Designing a minibinder for a Microvirga RES domain protein

A tyrosine sits on a strand near the end of the target, a RES domain-containing protein from Microvirga, right where the first strand of a 92-residue minibinder lies alongside it. Nothing here is measured: the structures are predicted, and every binding outcome is computed from their interfaces.

Target: MRQNTATSSKRRPPARIWKLYSVSVPGFGREIIHALSKQAALREAKNCEAFGSMSFAQFRQIVTAYMLKEPLADDGYGYIRSQYGVEVRVHRGCWVKDPNSSHYGKVGNVLYAGRSANHVRVALLGHDTPLNFHPLDIGMDIPAYIPDAA

Starting binder: RAIRNTIFGETTTVDADADPDEPVEVTVSGLPEGSQILIAEPSDDADFFVLSVDDPYVVDADETVRVWIDRAPSEDADLTVKAVQQEEVPDA

Predicted starting complex, target first:
């Protein structure tokens, strides 16, 4: 009797570990970014008006970044919870319920809050780059059935 | 096309004396072959974060899912692992 399933020789992919990075530039505010790598955190930090036109090599010369050793107690969604009454919380599952979104019906995990006080940062299934959704455009309880948008 | 989500879930307790260098192991039964999203949800009162969850295997089997956490909780706390499998179905 063979039990191939639990002891299969299939290679296990590397774990995806989302980490918190502190990113700062002299003369600008510090930013905490939830990302898969330091390079991903830097790419996100650079994507703004102040640094967007700069080359990545130039940005690296002026930026300081390091991984935080401990999580923050605040996931950054307190305003969203109080303002919209949506129980968003980091690491919980969600789905895109906006029928006009190109991501309608996709599921994902909530990440630590980003730059916008009124958006939820989500790692969607099949996507390495987080996306931002208005809290009314996501659902925190994944339904068994999602009807066609059209 | 409509979407059907099949949710496979198991809740375990993470002990306050857990070793954060070791993963929390949760066995989820009956996972079908195919890609799934794995969700690891600490209870509302848990004081740890999930660092990672193993990717699902593409086999029809029970899976022992490993969940990496950043610290032992200050008191025992529940952790729920869910596997969500999506499939397109004819719209009713």
């Amino acid at each position: 009797m063979r039990q191939n399933t639990a002891t299969s020789s299939k290679r296990r992919p590397p774990a995806r570990i989302w980490k918190l990075y502190s990113v700062s530039v002299p003369g600008f505010g510090r930013e905490i970014i939830h990302a898969l790598s330091k390079q991903a955190a830097l790419r996100e930090a650079k994507n703004c008006e102040a640094f967007g036109s700069m080359s990545f090599a130039q940005f690296r010369q002026i930026v300081t970044a390091y991984m935080l050793k401990e999580p923050l107690a605040d996931d950054g969604y307190g305003y969203i919870r109080s303002q919209y009454g949506v129980e968003v919380r980091v690491h919980r599952g969600c789905w895109v319920k906006d029928p006009n979104s190109s991501h309608y019906g996709k599921v994902g995990n909530v990440l630590y809050a980003g730059r916008s006080a009124n958006h939820v940062r989500v790692a969607l299934l099949g996507h390495d780059t987080p996306l931002n959704f208005h809290p009314l455009d996501i659902g925190m309880d994944i339904p068994a059935y999602i009807p066609d948008a059209a | 096309r409509a979407i059907r989500n099949t949710i496979f879930g198991e809740t375990t307790t993470v002990d306050a004396d857990a070793d954060p260098d070791e993963p929390v192991e949760v066995t989820v039964s009956g996972l079908p072959e195919g890609s799934q999203i794995l969700i690891a949800e600490p209870s509302d009162d848990a004081d740890f974060f999930v660092l990672s969850v193993d990717d699902p295997y593409v086999v029809d089997a029970d899976e022992t899912v490993r969940v990496w956490i950043d610290r032992a909780p200050s008191e025992d706390a529940d952790l729920t692992v869910k596997a969500v499998q999506q499939e397109e179905v004819p719209d009713a």

Each design makes replacements in the incumbent, the best binder so far, and is compared with it. Replaced residues always belong to the binder.

Loop residue D44 forms a salt bridge with target R92, while R66 has no steady partner. I hope you don't mind my asking, but do D44Y and R66W reduce the predicted hold? Yes, greatly. No reliable complex emerges. The lost charge pair may matter, but neither replacement is tested alone.

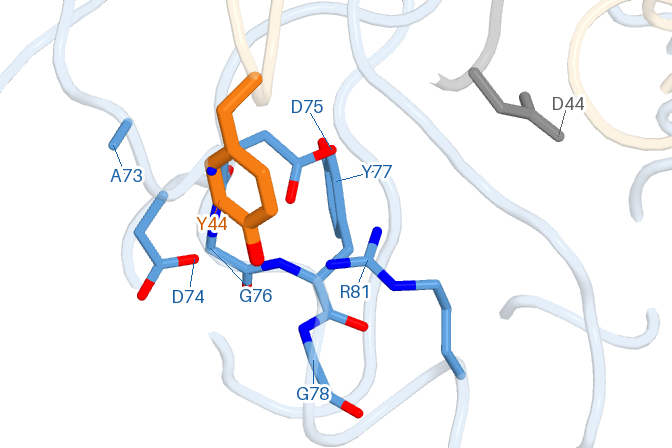
D44Y near target Y77 and R81, with the old side chain gray, the new one orange and target residues blue. Here and below, any dashes link polar atoms that lie close in one sampled model; a bond that most other predictions lack is treated as absent in the text.

Loop residue P56 has no steady partner, and V89 grazes target Y145. Verdict on P56F with V89I? Beneficial in the prediction, and this becomes the incumbent. The binder shifts, F56 packs against target W18, N109, L111 and A123, and I89 rests on Y145. Both larger side chains plausibly bury more surface.

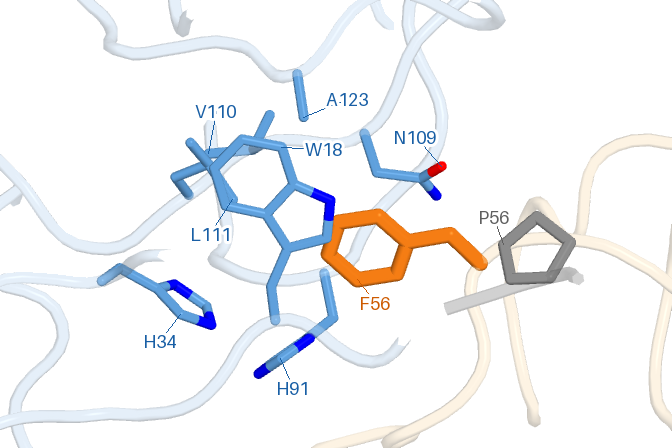
P56F with target W18, N109, L111 and A123.

N5 hydrogen-bonds to the backbone of target P143 and A144, and Q86 to that of G105. V84 and Q86 touch target V107, and D91 lies near the like-charged D148. N5D, V84A, Q86E and D91S: keep or toss? Toss; predicted binding worsens sharply, with no dependable pose. Carboxylates cannot donate hydrogen bonds as amides do, which may contribute.

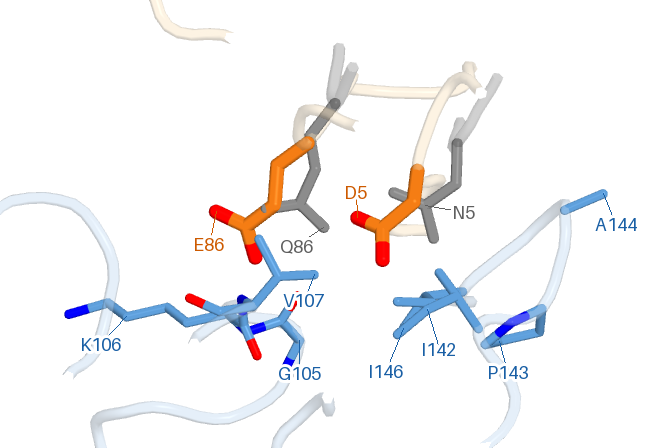
N5D and Q86E with target G105, V107, P143 and A144.

A61, on strand 5, brushes target R12. Does A61S leave binding intact? No, it impairs predicted binding. Serine finds no partner, and binder Q36 loses target V107 and N109 as the pose moves. The local contacts don't explain that movement.

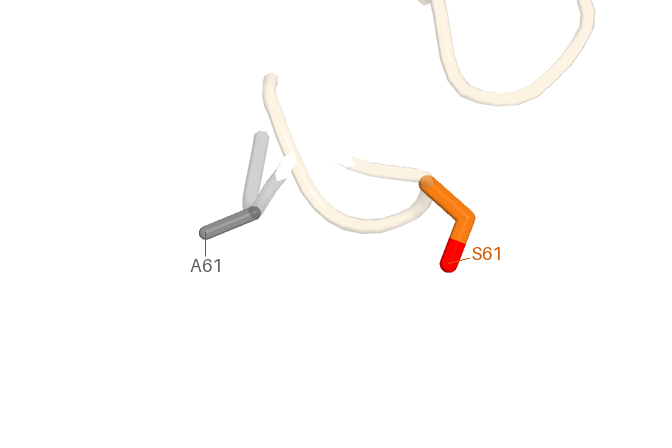
A61S, with no target residue close enough to draw.

Loop residue Y57 rests on target L125, and E63 has no steady partner. Do Y57F and E63R reduce the modelled hold? Yes, it weakens. The binder shifts, F57 meets target P13, and R63 approaches target R12. Repulsion between the arginines or the missing hydroxyl could be responsible.

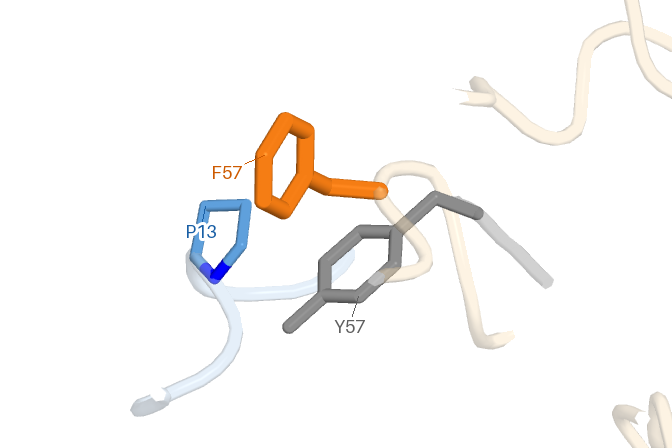
Y57F with target P13.

A2, on the first strand, packs against target Y145 and P147. Verdict on A2G? Detrimental, as computed. Glycine only skims them, and in the shifted pose binder F56 leaves target W18 and N109. Removing the methyl group probably costs some packing.

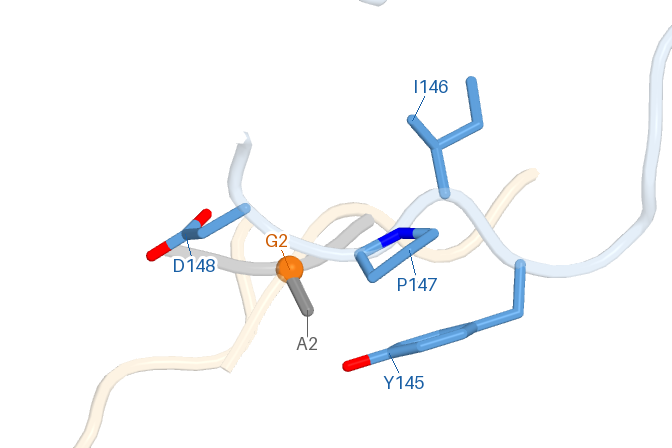
A2G beside target Y145 through D148.

R1 bonds through its backbone to target D148, I39 leans on target R92, A61 grazes target R12, and E63 is free. Keep or toss R1H, I39E, A61Y and E63L? Toss; predicted binding is far worse. H1 keeps its bond, E39 bonds to target G93's backbone and L63 meets R12, but binder Q36 loses target V107 and N109. No single cause stands out.

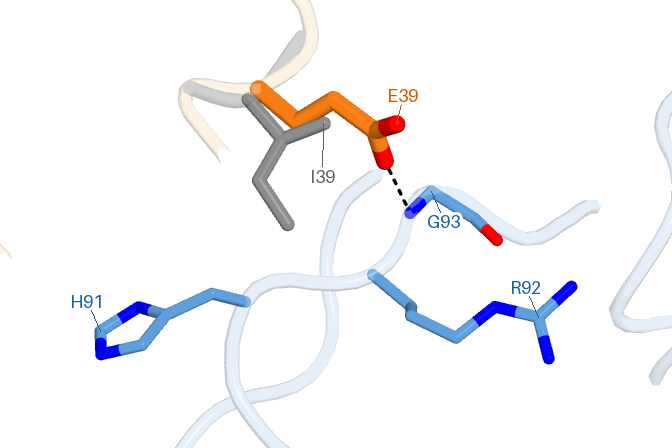
I39E with target H91, R92 and G93.

Q36, on strand 3, touches target V107 and L125 and hydrogen-bonds to N109. Does Q36L leave binding intact? Yes, and the prediction improves, giving a new incumbent. Leucine packs against target V107, G108, N109 and L125. This largely nonpolar patch apparently values a greasy side chain above the hydrogen bond.

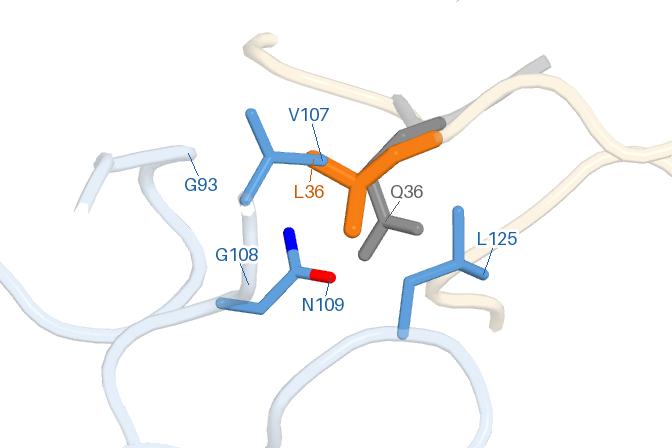
Q36L with target V107, G108, N109 and L125.

V53, on strand 4, bonds through its backbone to target H91. Does V53F loosen the predicted hold? Yes, it does. The ring only skims target R16, I17 and N109, the bond disappears, and binder L36 leaves target V107 and G108. The extra bulk may push the binder out of position.

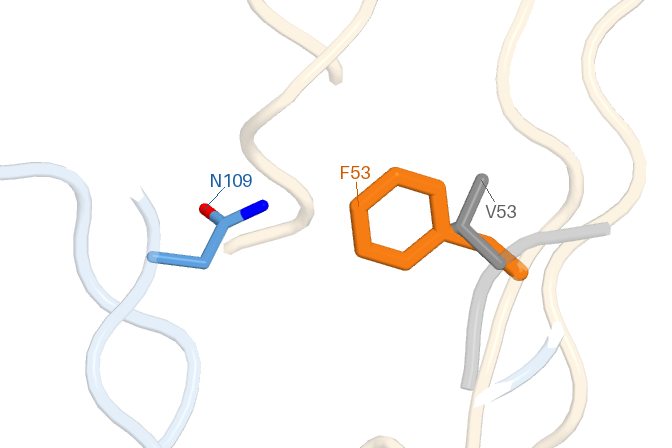
V53F with target N109.

Binder L36 covers target V107, G108, N109 and L125. Verdict on L36Y? Detrimental in the model. Tyrosine barely reaches L125, binder I37 takes over the patch, and binder L38 loses its backbone pairing with target G93. The ring seems too large for a spot that suits leucine.

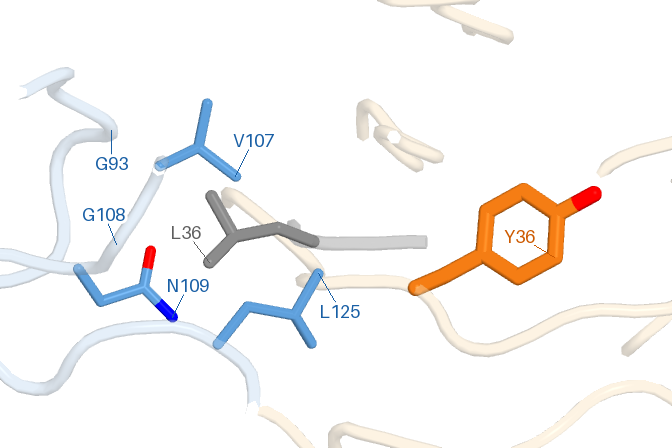
L36Y with target G93, V107 and L125.

R1 and I3 form backbone bonds with target D148 and I146, R4 grazes target A144, and W68 packs on target E70 and P71. R1K, I3L, R4I and W68H: keep or toss? Toss; computed binding worsens. The first strand keeps its bonds, but H68 has no steady partner and the pose moves. Losing the broad tryptophan ring is one possible cause.

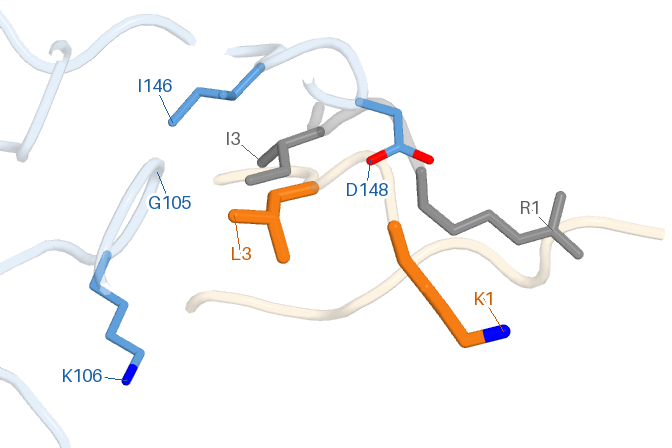
I3L and R1K with target G105, I146 and D148.

Loop residue P23 has no steady partner. Does P23F leave binding intact? No, predicted binding suffers. F23 reaches target I17, but the binder shifts, its L36 losing target N109 and its S52 losing target P71. The new contact apparently fails to repay those losses.

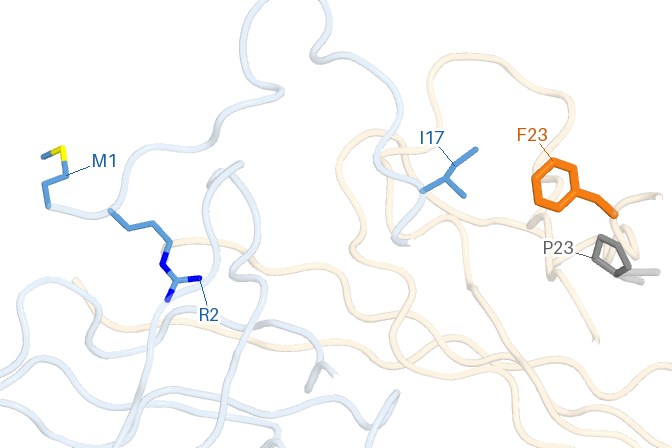
P23F with target M1, R2 and I17.

G34, on strand 3, brushes target L125, and W68 lies against target E70 and P71. Do G34H and W68Y reduce the expected hold? Yes, severely. H34 finds no partner, Y68 moves to target I17, and binder L36 leaves target V107 and G108. Either replacement could have unsettled the fit.

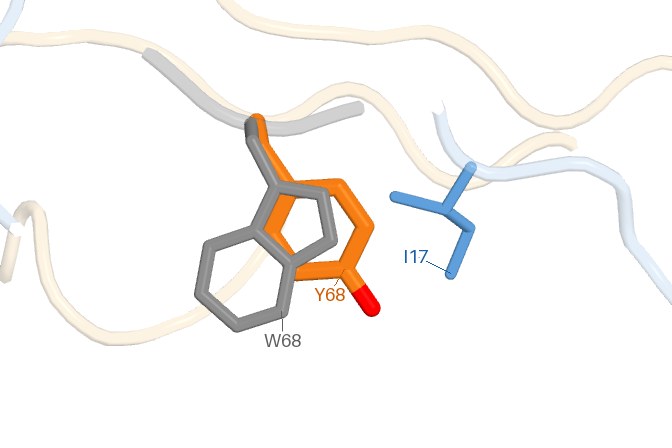
W68Y with target I17.

R4 and A92 graze target A144 and Y145 respectively, E25 is free, and Y57 packs on target L125. Verdict on R4E, E25Q, Y57D and A92E? Strongly detrimental, by prediction. The pose moves, E4 still grazes A144, and the others lack steady partners. Trading a ring for a charge beside nonpolar L125 may contribute.

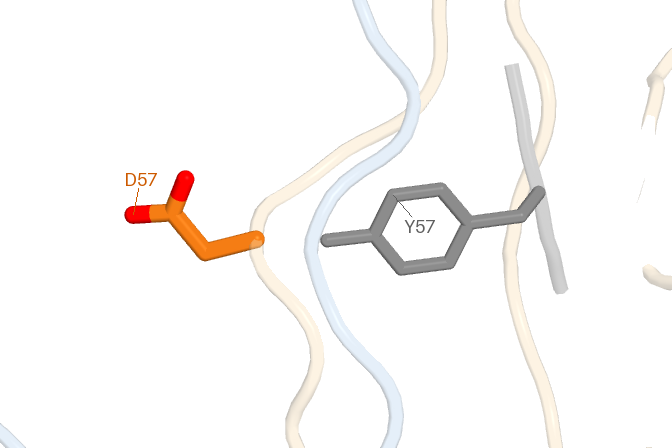
Y57D, with no target residue close enough to draw.

A2 packs on target Y145 and P147, I39 on R92, and F56 on W18, N109, L111 and A123, while D60 brushes target R12. Keep or toss A2G, I39F, F56L and D60R? Keep; predicted binding improves, and this is the new incumbent. In a shifted pose, L56 pairs backbones with target R16 and packs against target R16, W18 and L36. F39 stays on R92, G2 only skims the target, and R60 is free. The new pairing may help, but credit cannot be assigned, and A2G alone was unfavorable.

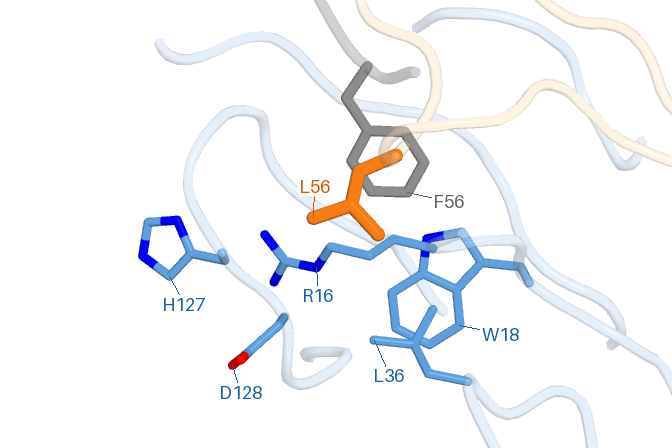
F56L with target R16, W18 and L36.

V84, on strand 7, touches target V107 and I142. Does V84L leave binding intact? Yes, essentially untouched in the prediction, so the incumbent stays. Leucine meets the same partners, suggesting room for a slightly larger nonpolar group.

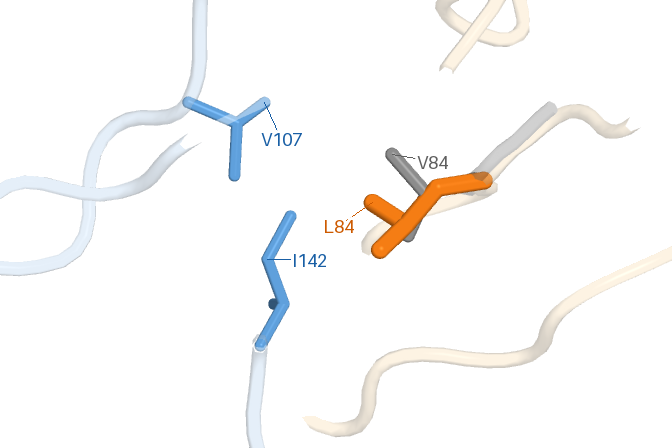
V84L with target V107 and I142.

L38 pairs backbones with target G93 and touches I142, while Y57 now packs on target W18 and N109 and hydrogen-bonds to H91. Do L38I and Y57F reduce the predicted hold? Yes, it slackens. The binder shifts, I38 bonds to target N109 instead, and F57 moves to target R16. The lost pairing or the missing hydroxyl could explain it.

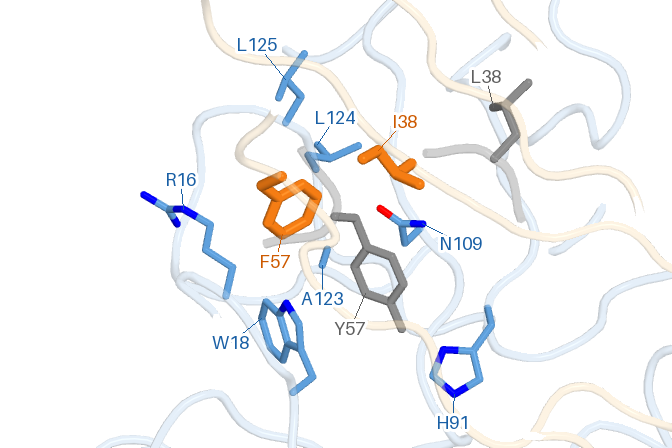
Y57F and L38I with target R16, W18, H91 and N109.

N5 still bonds to target P143 and A144, and Q86 to target G105. Verdict on N5S with Q86H? Highly detrimental, as modelled, with no credible complex. Both designs that remove these amides fare this way, hinting that at least one anchors the binder.

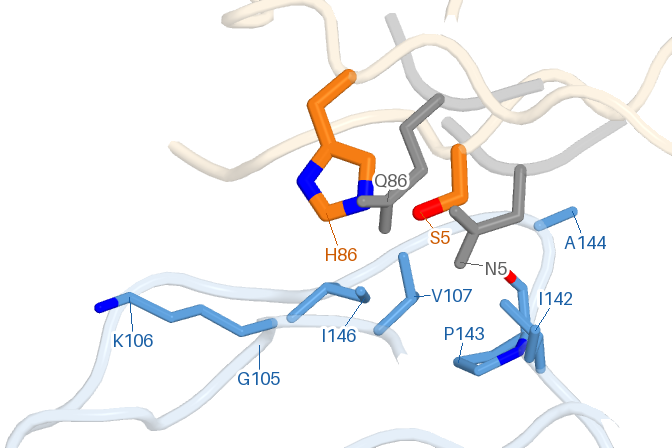
N5S and Q86H with target G105, V107, P143 and A144.

The best design overall carries A2G, Q36L, I39F, P56L, D60R and V89I. Its interface is confidently modelled, and its predicted binding is far better than the start's.

Final binder: RGIRNTIFGETTTVDADADPDEPVEVTVSGLPEGSLILFAEPSDDADFFVLSVDDLYVVRADETVRVWIDRAPSEDADLTVKAVQQEEIPDA

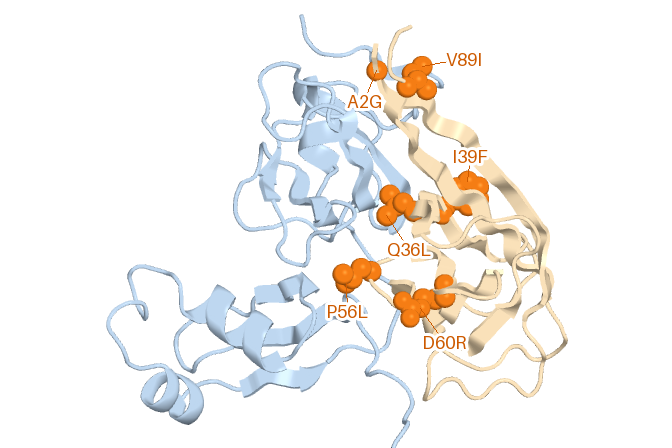
The final complex, target pale blue and binder pale orange, with side chains that differ from the start as orange spheres.

What does this target want? The predictions favor backbone pairing, from binder I3 and N5 to target I146 and A144, from binder L38 to target G93, and from binder D55 and L56 to target R16. They favor keeping amides at binder positions 5 and 86 to bond with the target's backbone.

The clearest side-chain preference is leucine at binder 36, over glutamine or tyrosine, against target V107 and L125. Valine or leucine serves at binder 84. With less certainty, the predictions favor leucine at 56 and tyrosine at 57 beside target W18, tryptophan at 68 near target I17 and K69, phenylalanine at 39 and an acid at 41 by target R92, and isoleucine at 89 on target Y145.

They disfavor bulky rings at binder 23, 36 and 53, and possibly a positive charge at 63 or an acid at 57. Above all, they discourage gaining one contact at the price of pulling binder strand 3 out of place.